# Mutating a nanobody against a DUF721 protein

The target is a DUF721 domain-containing protein from Acidobacteriota.

Target sequence: MFSSKELAPGTIMKLIAAQPHSWGKVEASWHLAVGGAMARLSSPIREADGVIYVRAKDGRVAEQLDLHRRVIEGRLRELLGDAGRTFSVI

Starting nanobody, numbered sequentially along the chain: EVQLLESGGGEVQPGGSLRLSCAASGFTISSGLMSWYRQAPGKQREWVSTITPGGSTLYAESVKGRFTISRDNAKNTLYLQMSSLRAEDTAVYYCAKTDFLGGKITFISLSWGQGTLVTVKP

The two are predicted to dock like this:
Amino acid sequence: MFSSKELAPGTIMKLIAAQPHSWGKVEASWHLAVGGAMARLSSPIREADGVIYVRAKDGRVAEQLDLHRRVIEGRLRELLGDAGRTFSVI
Amino acid sequence: EVQLLESGGGEVQPGGSLRLSCAASGFTISSGLMSWYRQAPGKQREWVSTITPGGSTLYAESVKGRFTISRDNAKNTLYLQMSSLRAEDTAVYYCAKTDFLGGKITFISLSWGQGTLVTVKP
């Protein structure tokens, strides 16, 4: 394994949060908000009126996203501001 | 095991172009966030560009319009096409993959390659 360098979540989140709004920012923000494992099992489909609409692989993933909703939405707000007020699994 | 190997660096005149490559193994590059970072002598490592699993791209303001991140999923390889190069672009360039430590969503880290040197002559 090549070397890895650990960064605190605040550093990476600050880099992404500083980007102009774009679909890329929404996608990166979802990945950072839910973590790699959940990000591989779910994907943002679109964003409208402060809601990030997300497709989950199955009902178990949807339940896990809902279980951690408060933390996920806090991170989305930090990353996306008004564009990431909440998410909805579709 | 995750491995990242950068190549394509070299010396170039101002205004010139280079394409950097990052061969990845141990994971599929389209499944996560892939980034380029750079570190100039005596400076902190700074973010350059990111490509998302969906193919969307993000750029640092200092390189926007001059650099293009892309990938070839069949070759599991990340690219950085650099053009209109300037002296301030001189740095070691690193390919990076976003990782999580401890299995919780509260801690994030990056995996890096060894880097490839780009020198833009004055």
């Amino acid at each position: 394994m090549f070397s890895s360098k650990e960064l605190a979540p605040g550093t990476i989140m600050k880099l992404i949060a500083a980007q102009p709004h774009s679909w890329g920012k929404v996608e990166a923000s979802w990945h950072l908000a839910v973590g790699g494992a959940m990000a591989r099992l779910s994907s943002p489909i679109r964003e409208a009126d402060g809601v990030i609409y997300v497709r989950a692989k199955d009902g178990r993933v949807a339940e896990q996203l809902d279980l951690h909703r408060r933390v996920i939405e806090g991170r989305l707000r930090e990353l996306l501001g008004d564009a990431g007020r909440t998410f909805s699994v579709i | 095991e995750v491995q990242l190997l950068e190549s394509g660096g070299g010396e170039v005149q101002p205004g010139g172009s280079l394409r950097l490559s990052c061969a990845a193994s141990g994971f599929t590059i389209s499944s996560g966030l892939m980034s380029w970072y750079r570190q100039a002598p005596g400076k902190q490592r700074e973010w350059v560009s990111t490509i998302t699993p969906g193919g969307s791209t993000l750029y640092a303001e200092s390189v926007k319009g001059r650099f293009t991140i892309s990938r070839d999923n069949a070759k599991n390889t990340l690219y950085l096409q650099m053009s209109s190069l300037r002296a301030e672009d001189t740095a070691v360039y690193y390919c990076a993959k976003t990782d999580f430590l401890g299995g919780k969503i509260t801690f994030i880290s990056l995996s890096w390659g060894q880097g490839t040197l780009v020198t833009v002559k004055p």

Every structure and binding outcome here is predicted by computation, not measured.

## Design 1: S31A/I108N

Does S31A/I108N gain or lose affinity relative to the starting nanobody, our first baseline?

Prediction: Neither. In CDR1, A31 rests against target R40, which serine only grazed. In CDR3, N108 loosens isoleucine's contact with target I12. The two changes may offset each other, or both may matter little.

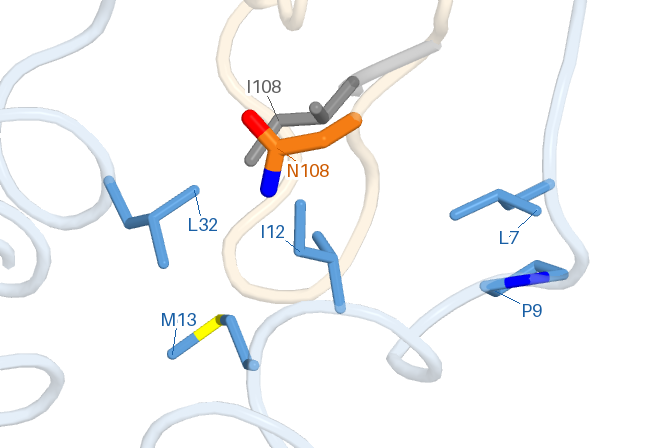
I108N near target I12, M13 and L32, with the old side chain gray, the new one orange and target residues blue. Dashes in these pictures mark polar contacts in a single prediction; the discussion ignores those that don't recur across predictions.

## Design 2: L33Y/G54K

Is the nanobody a worse binder after L33Y/G54K?

Prediction: Yes, far worse. The baseline's L33, in CDR1, sits against A28, H31 and L32 on a target helix, while G54, in CDR2, skims target E27. The variant cannot be placed reliably, and this pair alone cannot tell us which mutation is responsible.

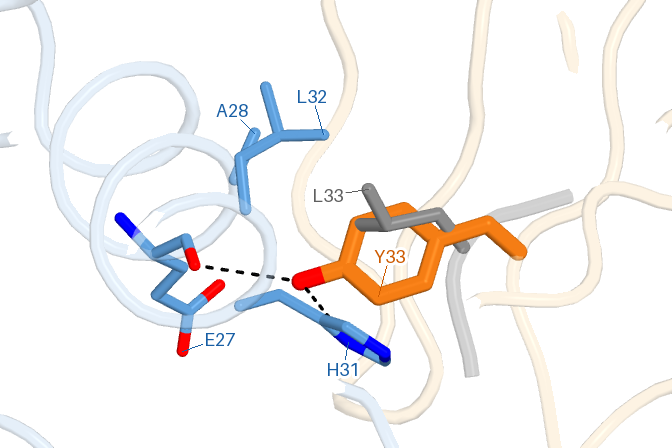
L33Y with target E27, A28, H31 and L32.

## Design 3: I108Y

Consider I108Y. Does it raise, lower or preserve binding?

Prediction: Preserves it. Tyrosine keeps the contact with target I12, reaches M13 and L32, and hydrogen-bonds to the L32 backbone. These additions bring no evident benefit, so the baseline keeps isoleucine.

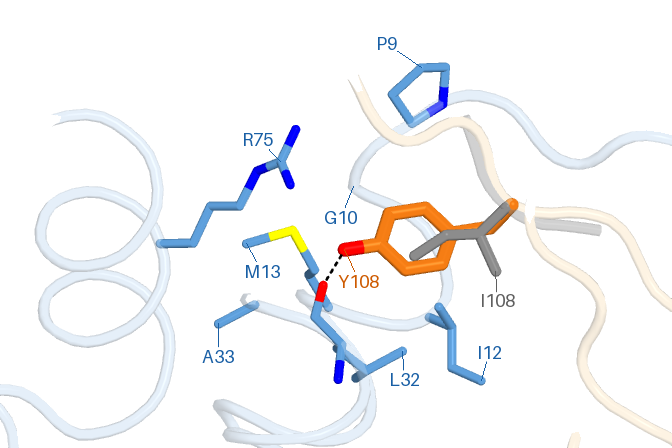
I108Y beside target I12, M13 and L32.

## Design 4: L33D

If we introduce L33D, does binding go down?

Prediction: Yes, it drops sharply, and no dependable binding geometry emerges. Leucine covers a largely nonpolar patch at target A28, H31 and L32, where burying a short, charged aspartate is probably costly.

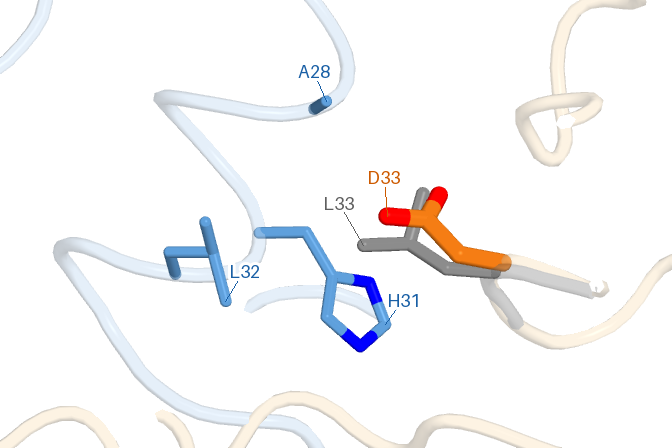
L33D overlaid on the baseline's pose, with target A28, H31 and L32.

## Design 5: G54H

Gain, loss or no change from G54H?

Prediction: No change. Histidine lies against target E27 and S43, where glycine only brushed E27. Filling this space is apparently not enough, and glycine stays.

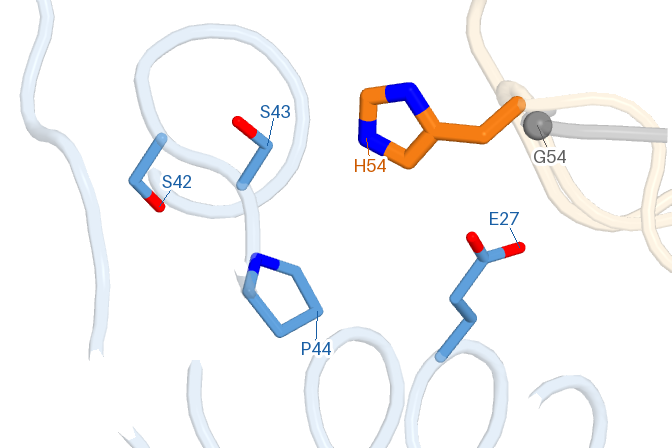
G54H near target E27 and S43.

## Design 6: T52H/I105D

What does T52H/I105D do to binding?

Prediction: It stays about the same. In CDR2, H52 still contacts target E27 but loses threonine's hydrogen bond to it and the contact with A28. In CDR3, D105 leaves target R75 for G35 and hydrogen-bonds to the backbone of G36 and A37. Gains and losses may cancel, and neither mutation is kept.

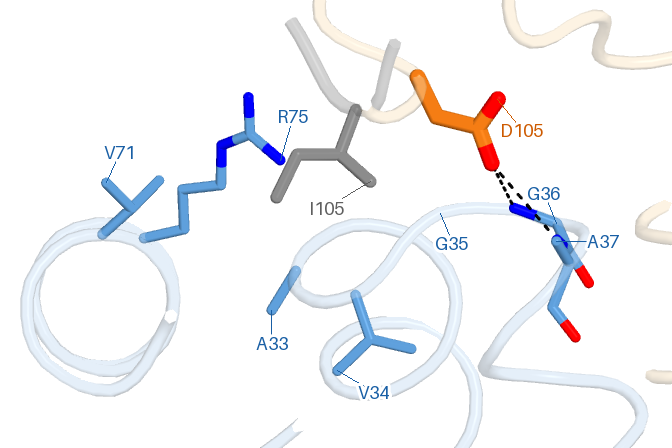
I105D with target G35, G36, A37 and R75.

## Design 7: S31G/T98V

Does S31G/T98V gain or lose affinity against the baseline?

Prediction: It gains affinity, and becomes the new baseline. G31 grazes target H31 and R40, as serine did. In CDR3, V98 lightly touches target I12 and L32, where threonine had no steady contact.

Elsewhere, binder Y37 picks up target L7, and binder I108 adds target P9 and M13. Nonpolar valine may help this hydrophobic region settle, or glycine may relax CDR1, but their effects cannot be separated.

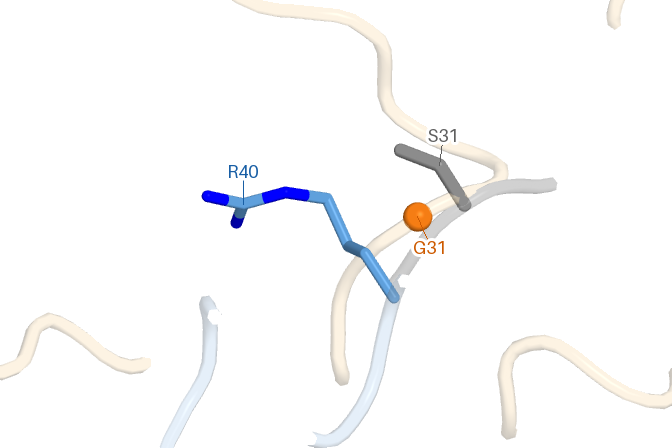
S31G beside target R40.

## Design 8: G54I

Does G54I make a worse binder than the baseline?

Prediction: Yes, much worse. Isoleucine makes fuller contact with target E27 than glycine, while binder I108 loses target M13. A greasy side chain branched close to the backbone may suit neither this loop nor its acidic neighbor.

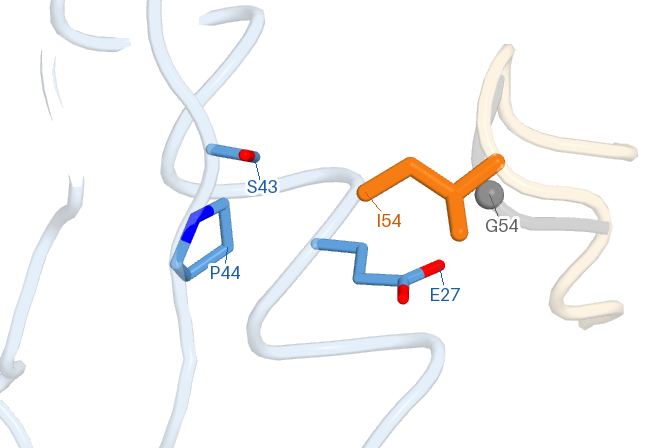
G54I with target E27, S43 and P44.

## Design 9: F100L

Take F100L. Does it raise, lower or preserve binding?

Prediction: Lowers it. In CDR3, F100 spans target H31, L32, G35 and G36, whereas leucine keeps only G35. Glycines leave the target backbone exposed, and a flat ring likely covers that surface better.

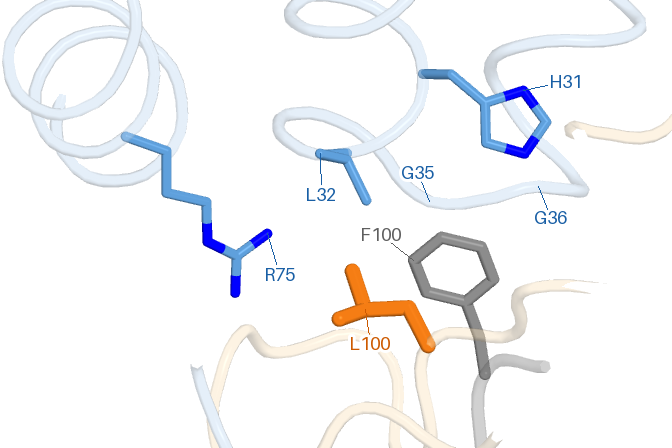
F100L near target H31, L32, G35 and G36.

## Design 10: L58H

With L58H in place, does binding go down?

Prediction: Yes, steeply. L58, in CDR2, lies against target G24 and K25, and the histidine variant has no trustworthy pose. Leucine plausibly fits this stretch of helix better than a rigid, polar ring.

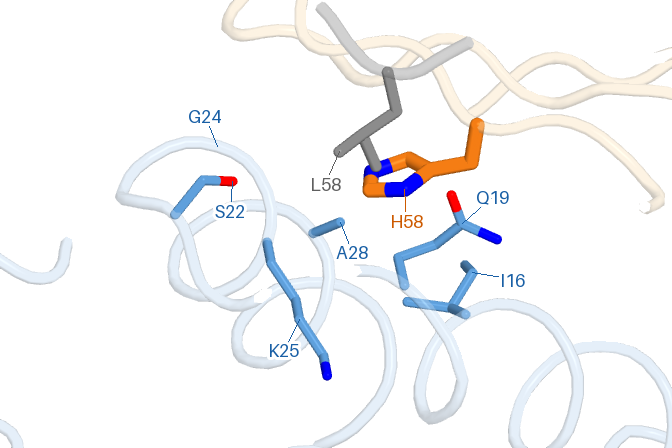
L58H with target Q19, G24 and K25.

## Design 11: L33Y

Gain, loss or no change from L33Y alone?

Prediction: A large loss. Leucine's fit against target A28, H31 and L32 gives way to an uncertain pose, perhaps because tyrosine is too bulky. This mutation could therefore account for design 2 without G54K.

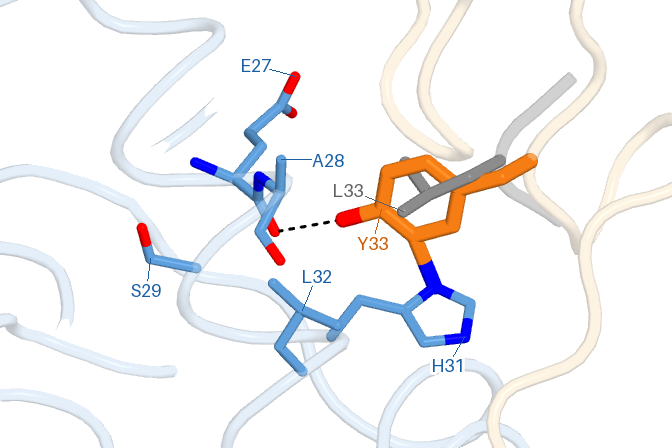
L33Y beside target A28, S29, H31 and L32.

## Design 12: G32Y/L33S

How does G32Y/L33S affect binding?

Prediction: It becomes much weaker, with no reliable placement. Serine is probably too small and polar to replace leucine against target A28, H31 and L32. Tyrosine may also crowd the spot where binder G32 skimmed target H31, so either mutation could contribute.

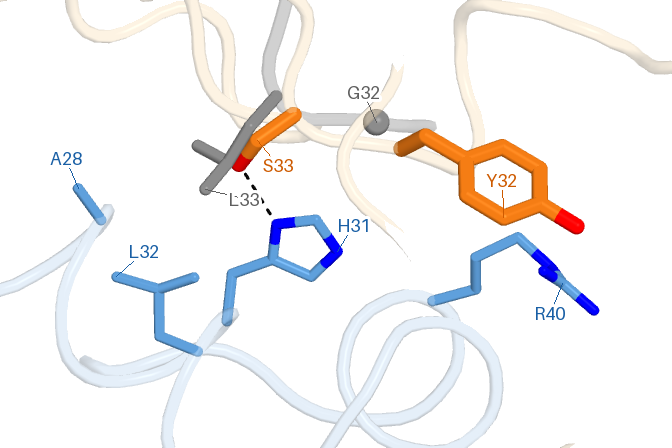
G32Y/L33S with target A28, H31, L32 and R40.

## Design 13: G54R

Is affinity gained or lost with G54R?

Prediction: Gained, and R54 joins the baseline. Arginine rests against target E27, which glycine hardly reached, although binder I105 loses target V34. Histidine and isoleucine also contacted E27 without helping, so arginine's positive charge is a plausible reason.

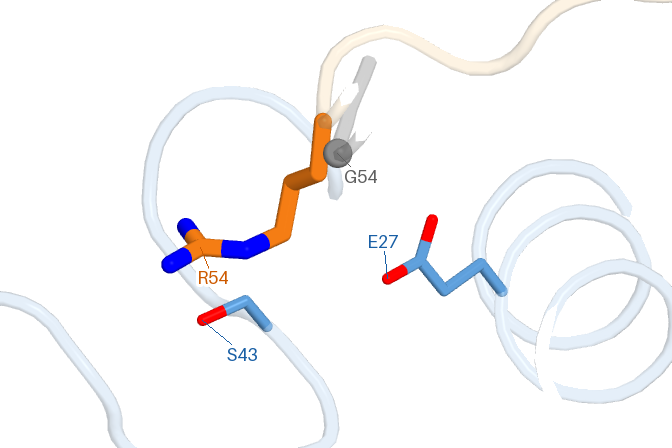
G54R beside target E27 and S43.

## Design 14: F100M

Is binding worse after F100M?

Prediction: Yes, far worse. Like leucine, methionine retains target G35 but gives up H31, L32 and G36. Hydrophobicity alone seems a poor substitute for the ring, though the contacts do not explain why this loss is larger.

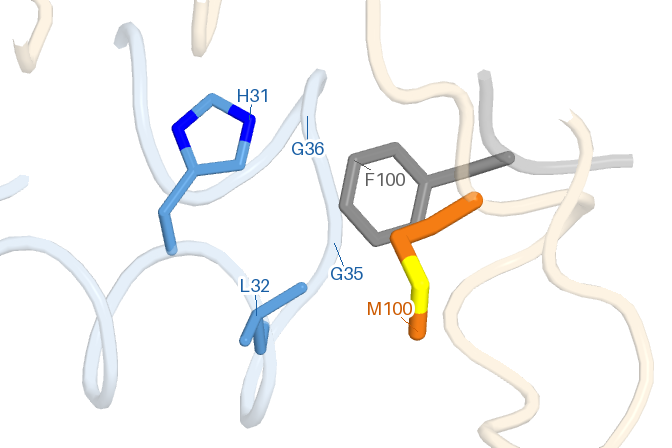
F100M with target H31, L32, G35 and G36.

## Design 15: L110Y

Consider L110Y. Is binding raised, lowered or preserved?

Prediction: Preserved. The baseline's L110, in CDR3, only brushes target L7. Tyrosine settles against target L7 and I12 and hydrogen-bonds to the I12 backbone, while its own backbone pairs with that of target K5. Why this brings no gain is unclear, and leucine stays.

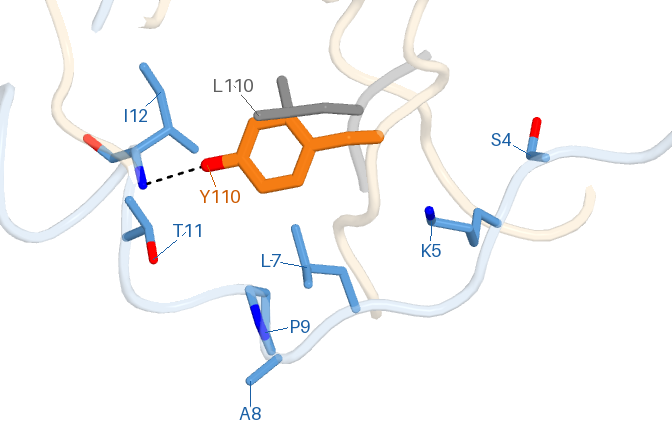
L110Y near target K5, L7 and I12.

## Design 16: P53L

If we add P53L, does binding go down?

Prediction: No, it goes up, and L53 is carried forward. Proline at this CDR2 position contacts only target H31, while leucine also reaches A39 and R40. The backbone of binder G31 gains a hydrogen bond to target R40 as well. Leucine's longer nonpolar reach, perhaps with a freer backbone, seems to improve the fit.

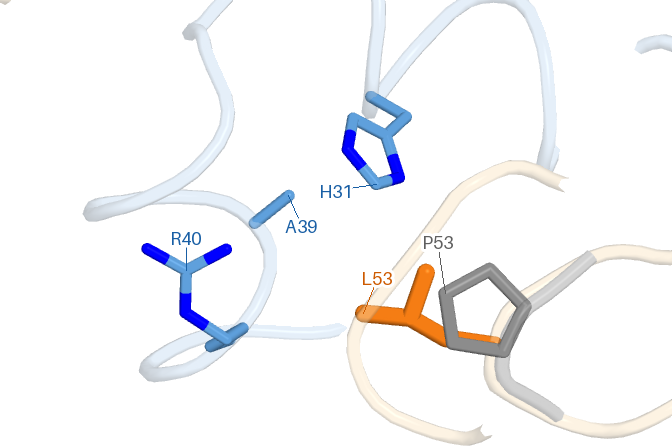
P53L with target H31, A39 and R40.

## Design 17: G32L/L58F

Gain, loss or no change from G32L/L58F?

Prediction: A large loss. Binder L32 only grazes target H31 and R40, while F58 extends beyond target G24 and K25 to I16, Q19 and A28. Meanwhile, binder L33 loses target A28, and binder T52 loses its packing and hydrogen bond with target E27. Bulk from either mutation may displace these central contacts.

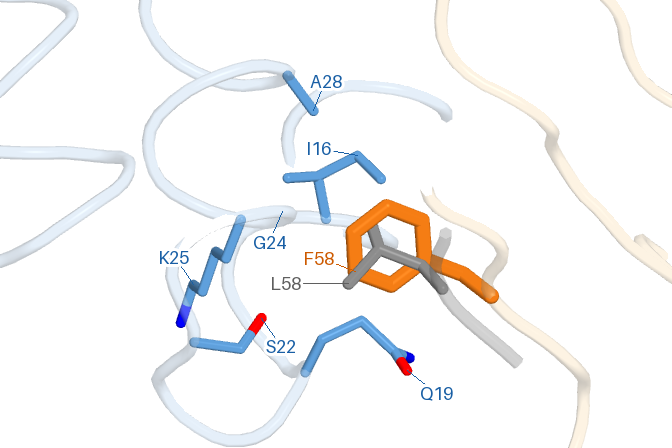
L58F among target I16, Q19, G24, K25 and A28.

## Design 18: S111R

What consequence does S111R have for binding?

Prediction: Essentially none. Serine at this CDR3 position skims target S3 and S4, and arginine skims only S3, suggesting a peripheral site. Binder K104 and T106 gain contacts with target H68 and R75, respectively, but the baseline stands.

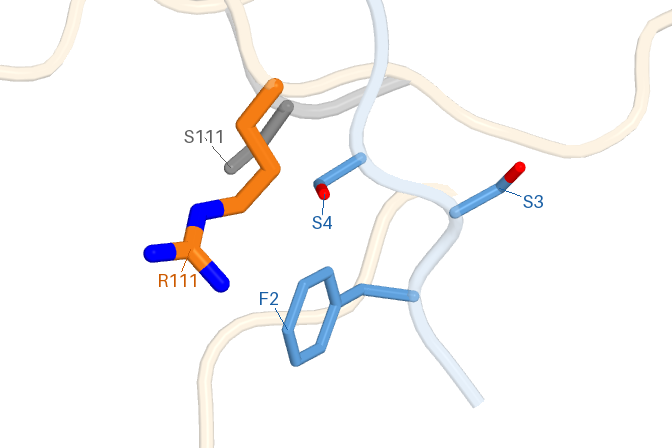
S111R near target F2, S3 and S4.

## What the target wants

The best design carries S31G/P53L/G54R/T98V. It has a confidently modelled interface and is predicted to bind far better than the start.

Final sequence: EVQLLESGGGEVQPGGSLRLSCAASGFTISGGLMSWYRQAPGKQREWVSTITLRGSTLYAESVKGRFTISRDNAKNTLYLQMSSLRAEDTAVYYCAKVDFLGGKITFISLSWGQGTLVTVKP

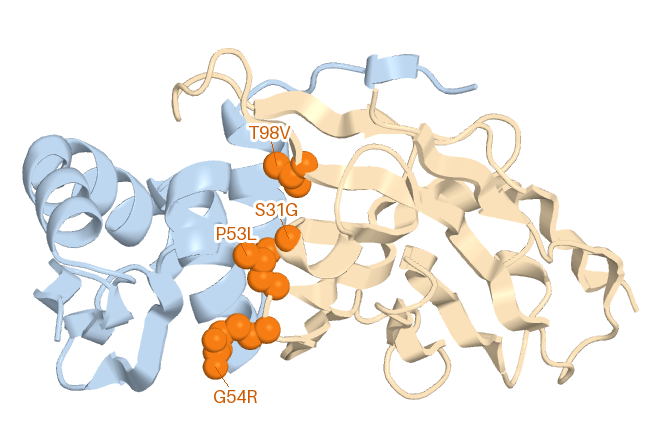
The final complex, with the target pale blue, the binder pale orange and side chains that differ from the start as orange spheres.

The predictions favor closely fitting nonpolar side chains along the target from G24 to R40: leucine at binder positions 33, 53 and 58, and phenylalanine at 100. Around target E27, they favor arginine at 54, alongside hydrogen bonds from binder T52 and S56. Binder G31 and V98 are favored as a pair, while framework W47 and W112 cover target L15/Q19 and S4/K5, respectively.

They disfavor aspartate or tyrosine at binder position 33, isoleucine at 54, histidine at 58, leucine or methionine at 100, and added bulk at 32 and 58 together. Positions 108, 110 and 111 look more tolerant, but extra contacts there bring no predicted gain.